The surface that the binder covers on its target, a BrnT family toxin from Acetobacteraceae, is a largely nonpolar patch formed by helices, neighbouring strands and loops, with polar and acidic side chains at its edges. The binder is a helical minibinder of 63 residues. All structures and changes in binding described here are computed predictions rather than experimental observations.

Target sequence: MEIEFDPAKNEENARRHGVSLAFGAVVLAARVGESEDRRTDYSEVRIKAFADIEGQWFACVYTMRSEVCSIIFGHPVRPKEVRKWLEMR

Starting binder sequence: NEEEERKIKKIAEKLIKEVKEEARKKGLSEEEVIKKLAKVGLRMHREYGSLGAEIFLEVMQAQ

Folding the sequences together gives this model.
């Protein structure tokens, strides 16, 4: 699976959320689960993956285009969001 | 710069090698190895920012 992301958004995500989109690839590799993210985009399916890394939770939103995984968004996850996600599993 | 990137890359290579050696010696599962590598990725990001995460990913994909 090939990973890609927009370099400008990589920097912006790091500034806004404290983690880069490149780190989002680490989250994706370590994901323990994922679910479809239907909030905003009609043209393609977005997937939100969750990982626990060293006791801290992160999420990564990505989409698949052919054999390429495009990382769109990544952020640390609040305990409340993790608990809600775990209940839905 | 190139010198800094080269030093960061050597650190990532060393840490990844250590995880793989531990995995072989202890018979760690694929899940356990992935968790340990993700810990390395997080540490690279914390220590070196976006550049650390990018270099870690580069080293992982070259293997």
């Amino acid at each position: 699976m090939e990973i890609e992301f927009d370099p400008a958004k990589n920097e912006e995500n790091a500034r806004r959320h404290g983690v880069s989109l490149a780190f989002g690839a680490v989250v994706l590799a370590a994901r323990v689960g994922e679910s479809e993210d239907r909030r905003t985009d009609y043209s393609e399916v977005r997937i939100k993956a969750f990982a626990d890394i060293e006791g801290q939770w992160f999420a990564c939103v990505y989409t698949m285009r052919s054999e390429v995984c495009s990382i769109i968004f990544g952020h640390p996850v609040r305990p409340k969001e993790v608990r809600k996600w775990l209940e839905m599993r | 710069n190139e010198e800094e990137e080269r030093k960061i890359k050597k650190i990532a290579e060393k840490l990844i090698k250590e995880v793989k050696e531990e995995a072989r010696k202890k018979g760690l599962s694929e899940e356990e190895v992935i968790k340990k590598l993700a810990k390395v990725g997080l540490r690279m990001h914390r220590e070196y920012g976006s550049l650390g995460a990018e270099i870690f990913l580069e080293v992982m994909q070259a293997q």

At the start, the binder's second helix lies against target Val19, Phe23, Ala30, Ile53 and Phe58 and reaches target Glu54 and Gln56. Its third helix meets target Asn10 and the helical stretch from Ala22 to Val26. Each trial mutates the working design, the best binder so far, and is compared with it.

The first trial is Lys35Arg, and computed binding stays about the same. Neither side chain makes a lasting contact with the target from this position in the second helix. The exchange preserves a positive charge away from the contacts, and the working design keeps its lysine.

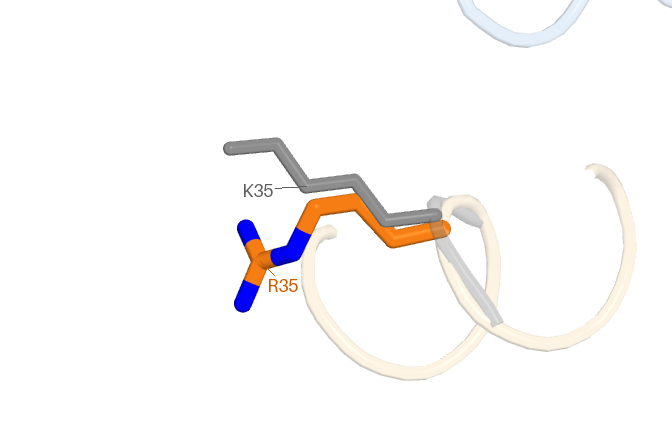
Binder Lys35Arg, with the old side chain in gray and the new in orange; target residues, blue in the close-ups, are too distant to appear here. Here and below, any dashes link polar atoms that lie close in one sampled model; the text counts only contacts that most of the models share.

With Glu54Leu in the binder's third helix, computed binding goes up. The glutamate hydrogen-bonds to target Asn10 and rests against target Ala22, whereas leucine gives up the hydrogen bond and keeps the nonpolar contact. A carboxylate is costly to strip of water, and this one lies in the neighbourhood of target Glu11, so shedding the charge may be worth more than the lost bond. Leu54 enters the working design.

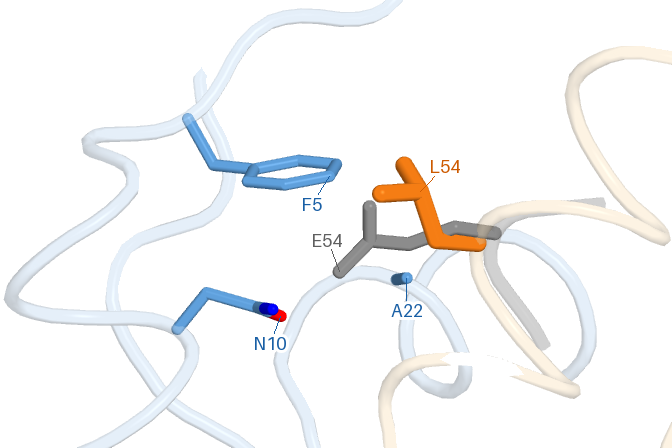
Binder Glu54Leu with target Phe5, Asn10 and Ala22.

Phe56Tyr, also in the third helix, leaves computed binding essentially unchanged. Both aromatic rings lie against target Val26, and the added hydroxyl finds no steady partner on the target. The ring seems to supply what this contact needs, and phenylalanine stays.

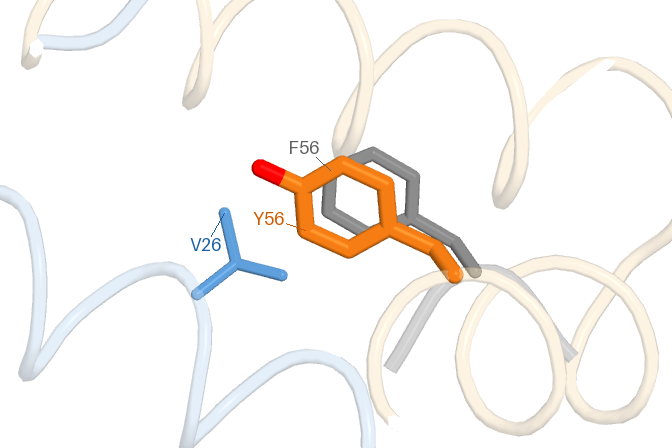
Binder Phe56Tyr with target Val26.

Lys39Arg and Leu54Asp are tried together, and computed binding goes down. In the second helix, Arg39 still touches target Glu54 but lacks the lysine's salt bridge. Binder Asp54 restores the hydrogen bond to target Asn10 while bringing a negative charge close to target Glu11. New contacts elsewhere do not compensate: binder His45 hydrogen-bonds to the backbone of target Ser20, binder Arg46 pairs with target Glu54, and binder Leu57 meets target Ala22. Charge repulsion and the lost salt bridge are both plausible causes, which this trial cannot separate. Neither mutation is kept.

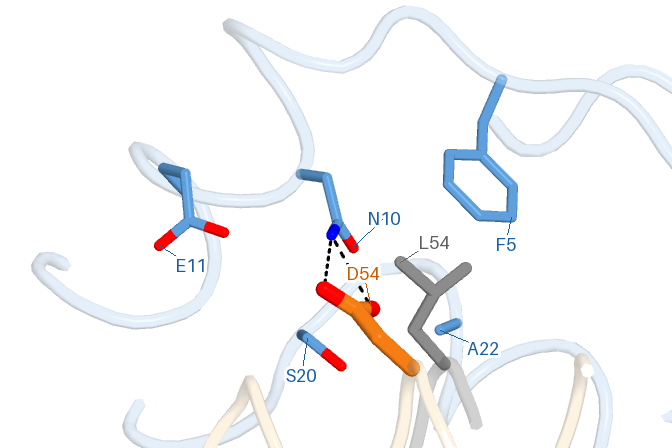
Binder Leu54Asp with target Phe5, Asn10, Glu11, Ser20 and Ala22.

Arg43Lys makes no appreciable difference to computed binding. Although it adjoins binder Leu42 at the interface, this second-helix position has no persistent contact with the target, whichever basic residue occupies it. The working design retains arginine.

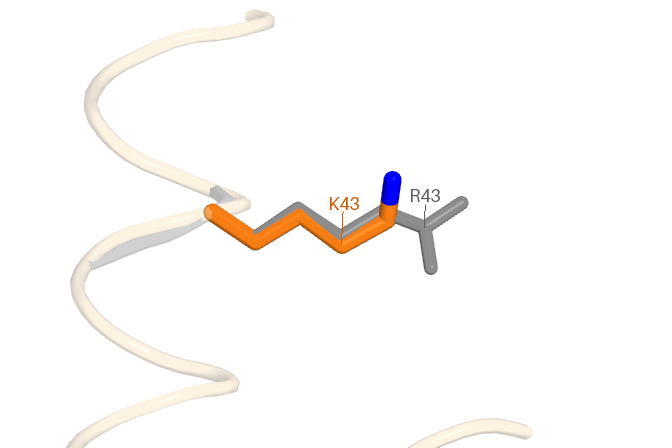
Binder Arg43Lys, with no target residue near enough to be shown.

After Ala38Leu, computed binding goes down sharply. The alanine's methyl group, on the second helix, sits against target Ile53, and with leucine there the binder can no longer be placed reliably on the target. The likely reading is that the helix approaches too closely to admit a larger side chain, even a suitably nonpolar one. Ala38 remains.

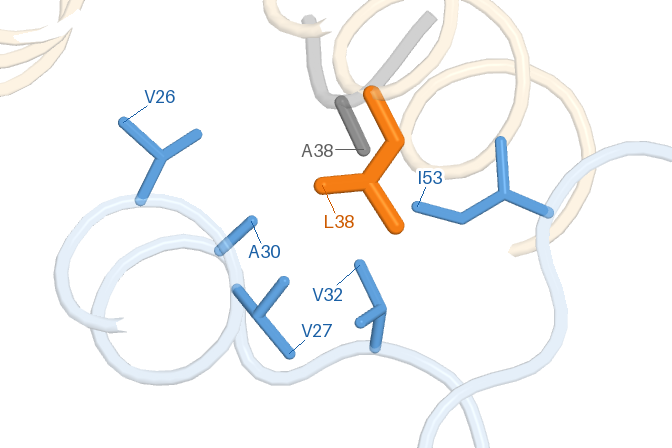
Binder Ala38Leu with target Val26, Val27, Ala30, Val32 and Ile53.

The next trial combines Ser50His and Leu57Ile in the third helix, and computed binding falls a long way. In the working design, Ser50 hydrogen-bonds to target Glu11 and Leu57 leans on target Ala25. The variant has no dependable bound arrangement from which to read new contacts. A bulky ring in place of a small hydroxyl group could be responsible, as could the altered branching of isoleucine, and both mutations are dropped.

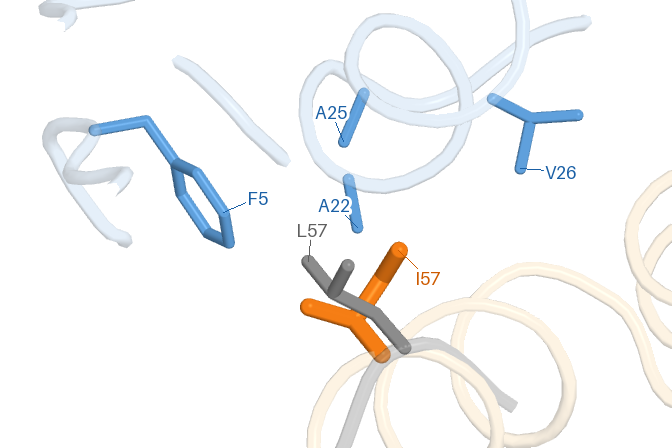
Binder Leu57Ile with target Phe5, Ala22, Ala25 and Val26.

Ala53Tyr sends computed binding steeply down. This third-helix alanine nestles against target Ala22 and Phe23, and the tyrosine variant has no well-defined position on the target. A phenol ring probably cannot fit where a methyl group already reaches the opposing surface. The alanine is retained.

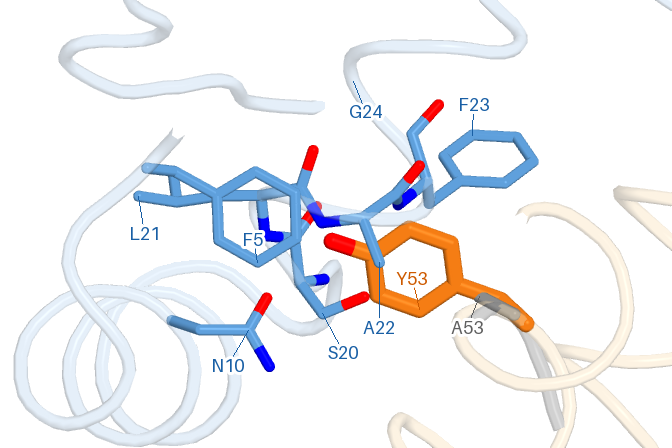
Binder Ala53Tyr, laid onto the earlier design's pose, with target residues including Phe5, Asn10, Ala22 and Phe23.

With Phe56Met, computed binding goes down. Phenylalanine covers target Val26, but methionine holds no steady contact. Since tyrosine preserves both that contact and computed binding, the position appears to prefer a broad, rigid ring to a flexible nonpolar chain. The working design keeps Phe56.

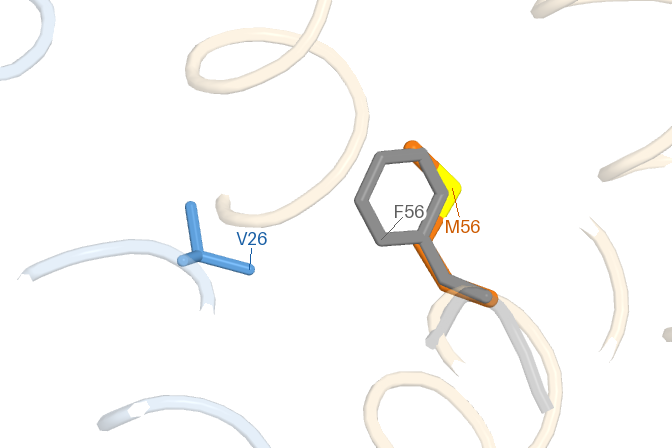
Binder Phe56Met with target Val26.

Lys39Met brings a large drop in computed binding. Methionine lies along target Glu54 as lysine does, but without a charge it cannot form the salt bridge. Binder Arg46 pairs with that glutamate instead, without making good the loss. Because the packing survives, the result points to the ammonium group of Lys39, a reading consistent with the earlier Arg39 variant, which also lacks the bridge. Lysine stays.

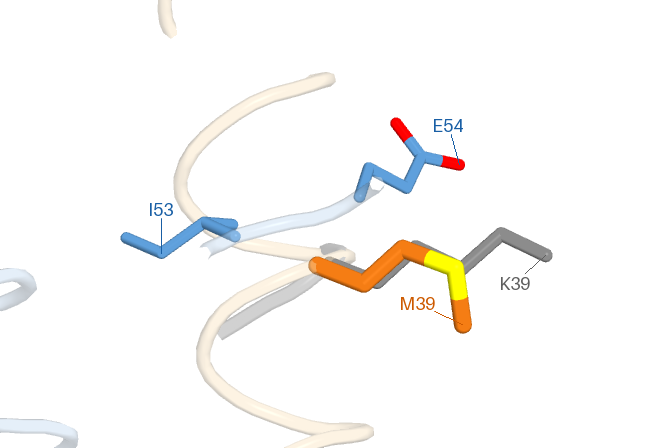
Binder Lys39Met with target Ile53 and Glu54.

Computed binding holds roughly level with Met44Ile. Neither residue engages the target steadily from this site in the second helix. Binder Leu54 loses its contact with target Ala22 in the variant, at no evident cost, and the mutation is not carried forward.

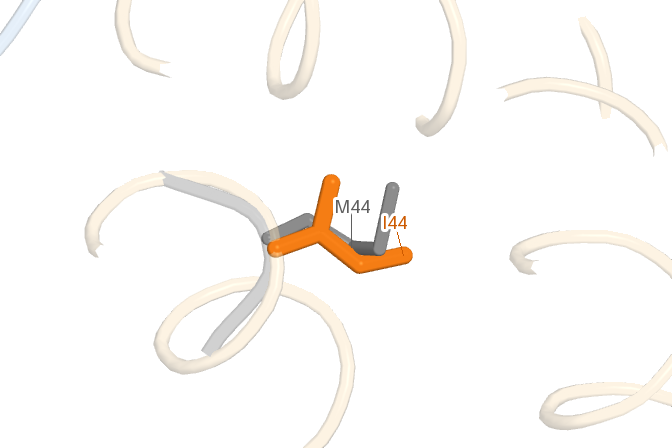
Binder Met44Ile, with no target residue close enough to be drawn.

Ser50Asn takes computed binding far down. The serine's hydrogen bond to target Glu11 gives way to a complex too uncertain to interpret. Asparagine can also donate hydrogen bonds, but it is larger and presents its donor at a different distance and angle. The site may therefore need a small donor, which would also fit the earlier variant containing His50. Ser50 is kept.

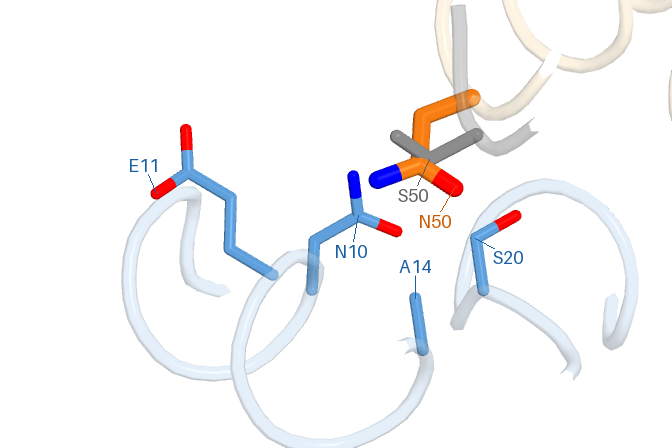
Binder Ser50Asn with target Asn10, Glu11, Ala14 and Ser20.

With His45Met in the second helix, computed binding goes up. Histidine hydrogen-bonds to the backbone of target Gly18 and contacts target Val19 and Phe23. Methionine forgoes the hydrogen bond, keeps the nonpolar contacts and also touches target Ser20, while binder Leu57 gains a contact with target Ala22. A pliable thioether chain plausibly fits this nonpolar corner better than imidazole and costs less to remove from water. Met45 joins Leu54 in the working design.

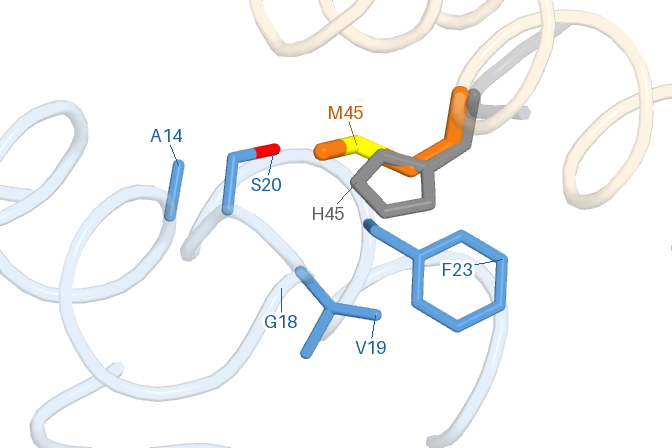
Binder His45Met with target Ala14, Gly18, Val19, Ser20 and Phe23.

When Ile34Tyr and Arg46Gln are made together, computed binding goes down greatly. These residues lie at opposite ends of the second helix's contact face, Ile34 against target Ala30 and Arg46 hydrogen-bonded to target Gln56. No trustworthy placement emerges for the variant. Tyrosine may crowd its site, or the shorter, neutral glutamine may fail to replace arginine near the acidic edge, but the effects cannot be told apart. Both are discarded.

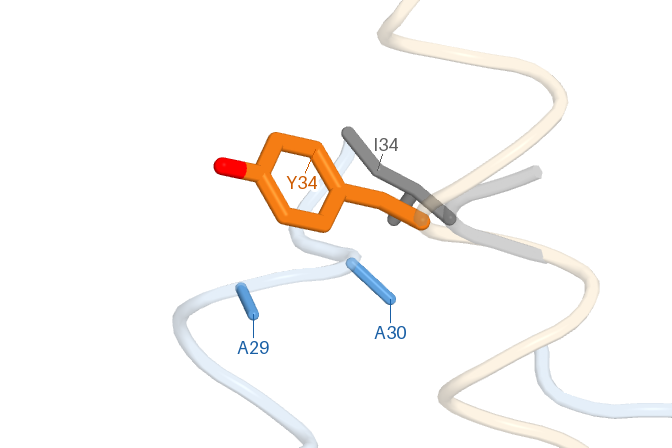
Binder Ile34Tyr with target Ala29 and Ala30.

Leu42Met lowers computed binding by a wide margin. From the second helix, leucine sits among target Phe23, Ile53 and Phe58, where a target helix meets the strands. With methionine, the binder's position becomes uncertain. The two side chains are similar in size and both nonpolar, which suggests that this site depends on leucine's branched shape. Leu42 stays in the working design.

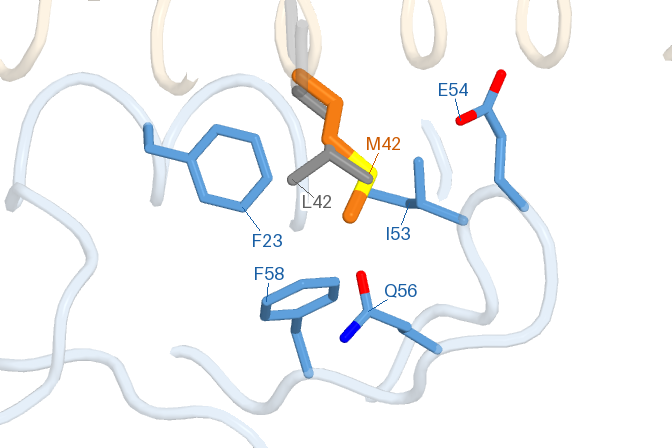
Binder Leu42Met with target Phe23, Ile53, Glu54, Gln56 and Phe58.

With Ala38Tyr, computed binding drops steeply. Alanine fits against target Ile53, whereas the tyrosine variant yields no reliable complex. An aromatic replacement thus fares like the aliphatic leucine, strengthening the inference that space is the constraint here. The alanine is again retained.

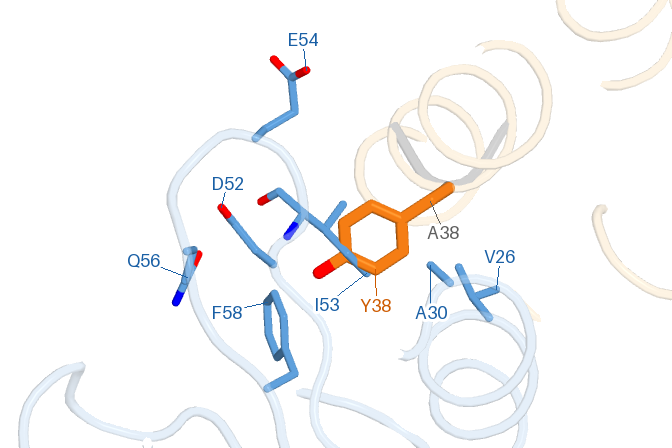
Binder Ala38Tyr, laid onto the earlier design's pose, with target residues including Val26, Ala30, Ile53 and Phe58.

Val33Thr and Gly41Ala are paired in the second helix, and computed binding goes up. Binder position 33 has no steady contact as either valine or threonine. Gly41 only grazes target Phe23 and Val26, whereas the methyl group of Ala41 settles against both. Filling that gap is an attractive explanation, and alanine also favors a helix more than glycine does, but neither mutation is tested alone. Both enter the working design, in which Met45 no longer touches target Ser20.

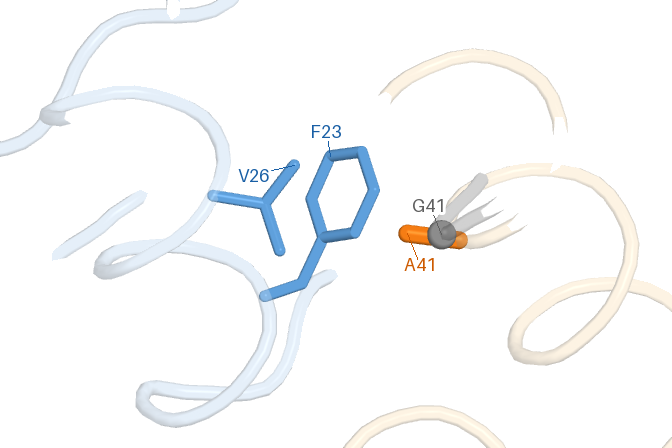
Binder Gly41Ala with target Phe23 and Val26.

Leu57Ile is now tried by itself, and computed binding goes down sharply. In the current working design, leucine fits against target Phe5, Ala22 and Ala25, while isoleucine merely brushes target Ala22, Ala25 and Val26. Moving the branch next to the backbone apparently pulls bulk away from the target surface. This mutation could account for the earlier loss alongside Ser50His, although the surrounding sequence has since changed and histidine may also have contributed. Leucine is kept.

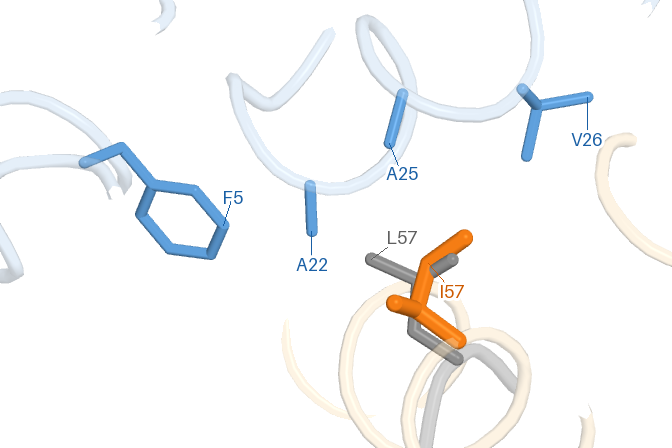
Binder Leu57Ile with target Phe5, Ala22, Ala25 and Val26.

The best design overall carries Val33Thr, Gly41Ala, His45Met and Glu54Leu. Its computed binding is far above that of the starting binder, and its interface is predicted with confidence. In this complex, binder Leu54 rests on target Phe5, which it shares with binder Leu57.

Final binder sequence: NEEEERKIKKIAEKLIKEVKEEARKKGLSEEETIKKLAKVALRMMREYGSLGALIFLEVMQAQ

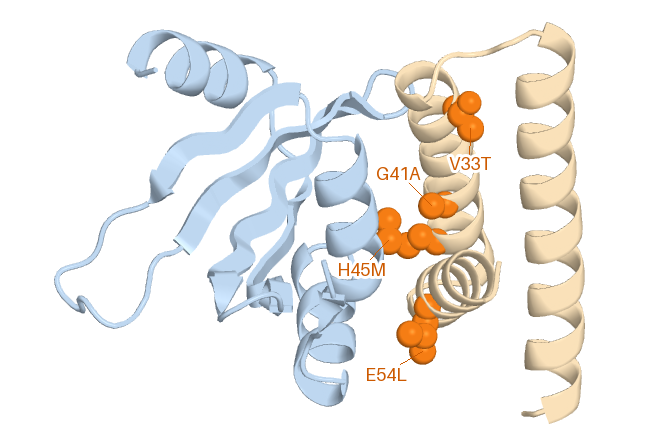
The whole final complex, with the target in pale blue, the binder in pale orange and the side chains that differ from the start as orange spheres.

For this target, the predictions favor a closely fitted nonpolar face centred on target Phe23 and Val26. On the binder, that means leucine at 42 and 57, where even similar side chains are costly, an aromatic ring at 56, and alanine at the apparently tight positions 38 and 53. Alanine at 41 adds packing, though its benefit is seen only together with Thr33. Methionine at 45 and leucine at 54 are preferred to the polar residues tried there, even at the price of hydrogen bonds.

At the edges, the predictions favor binder Lys39 paired with target Glu54 and binder Ser50 bonded to target Glu11. Binder Ile34 and Arg46 are best retained, although they are tested only jointly, while conservative changes at binder positions 35, 43 and 44 matter little. The changes to avoid in the binder are added bulk at 38, 50 or 53, a reshaped side chain at 42 or 57, loss of the ring at 56 or the charge at 39, and probably an acidic residue at 54, near target Glu11.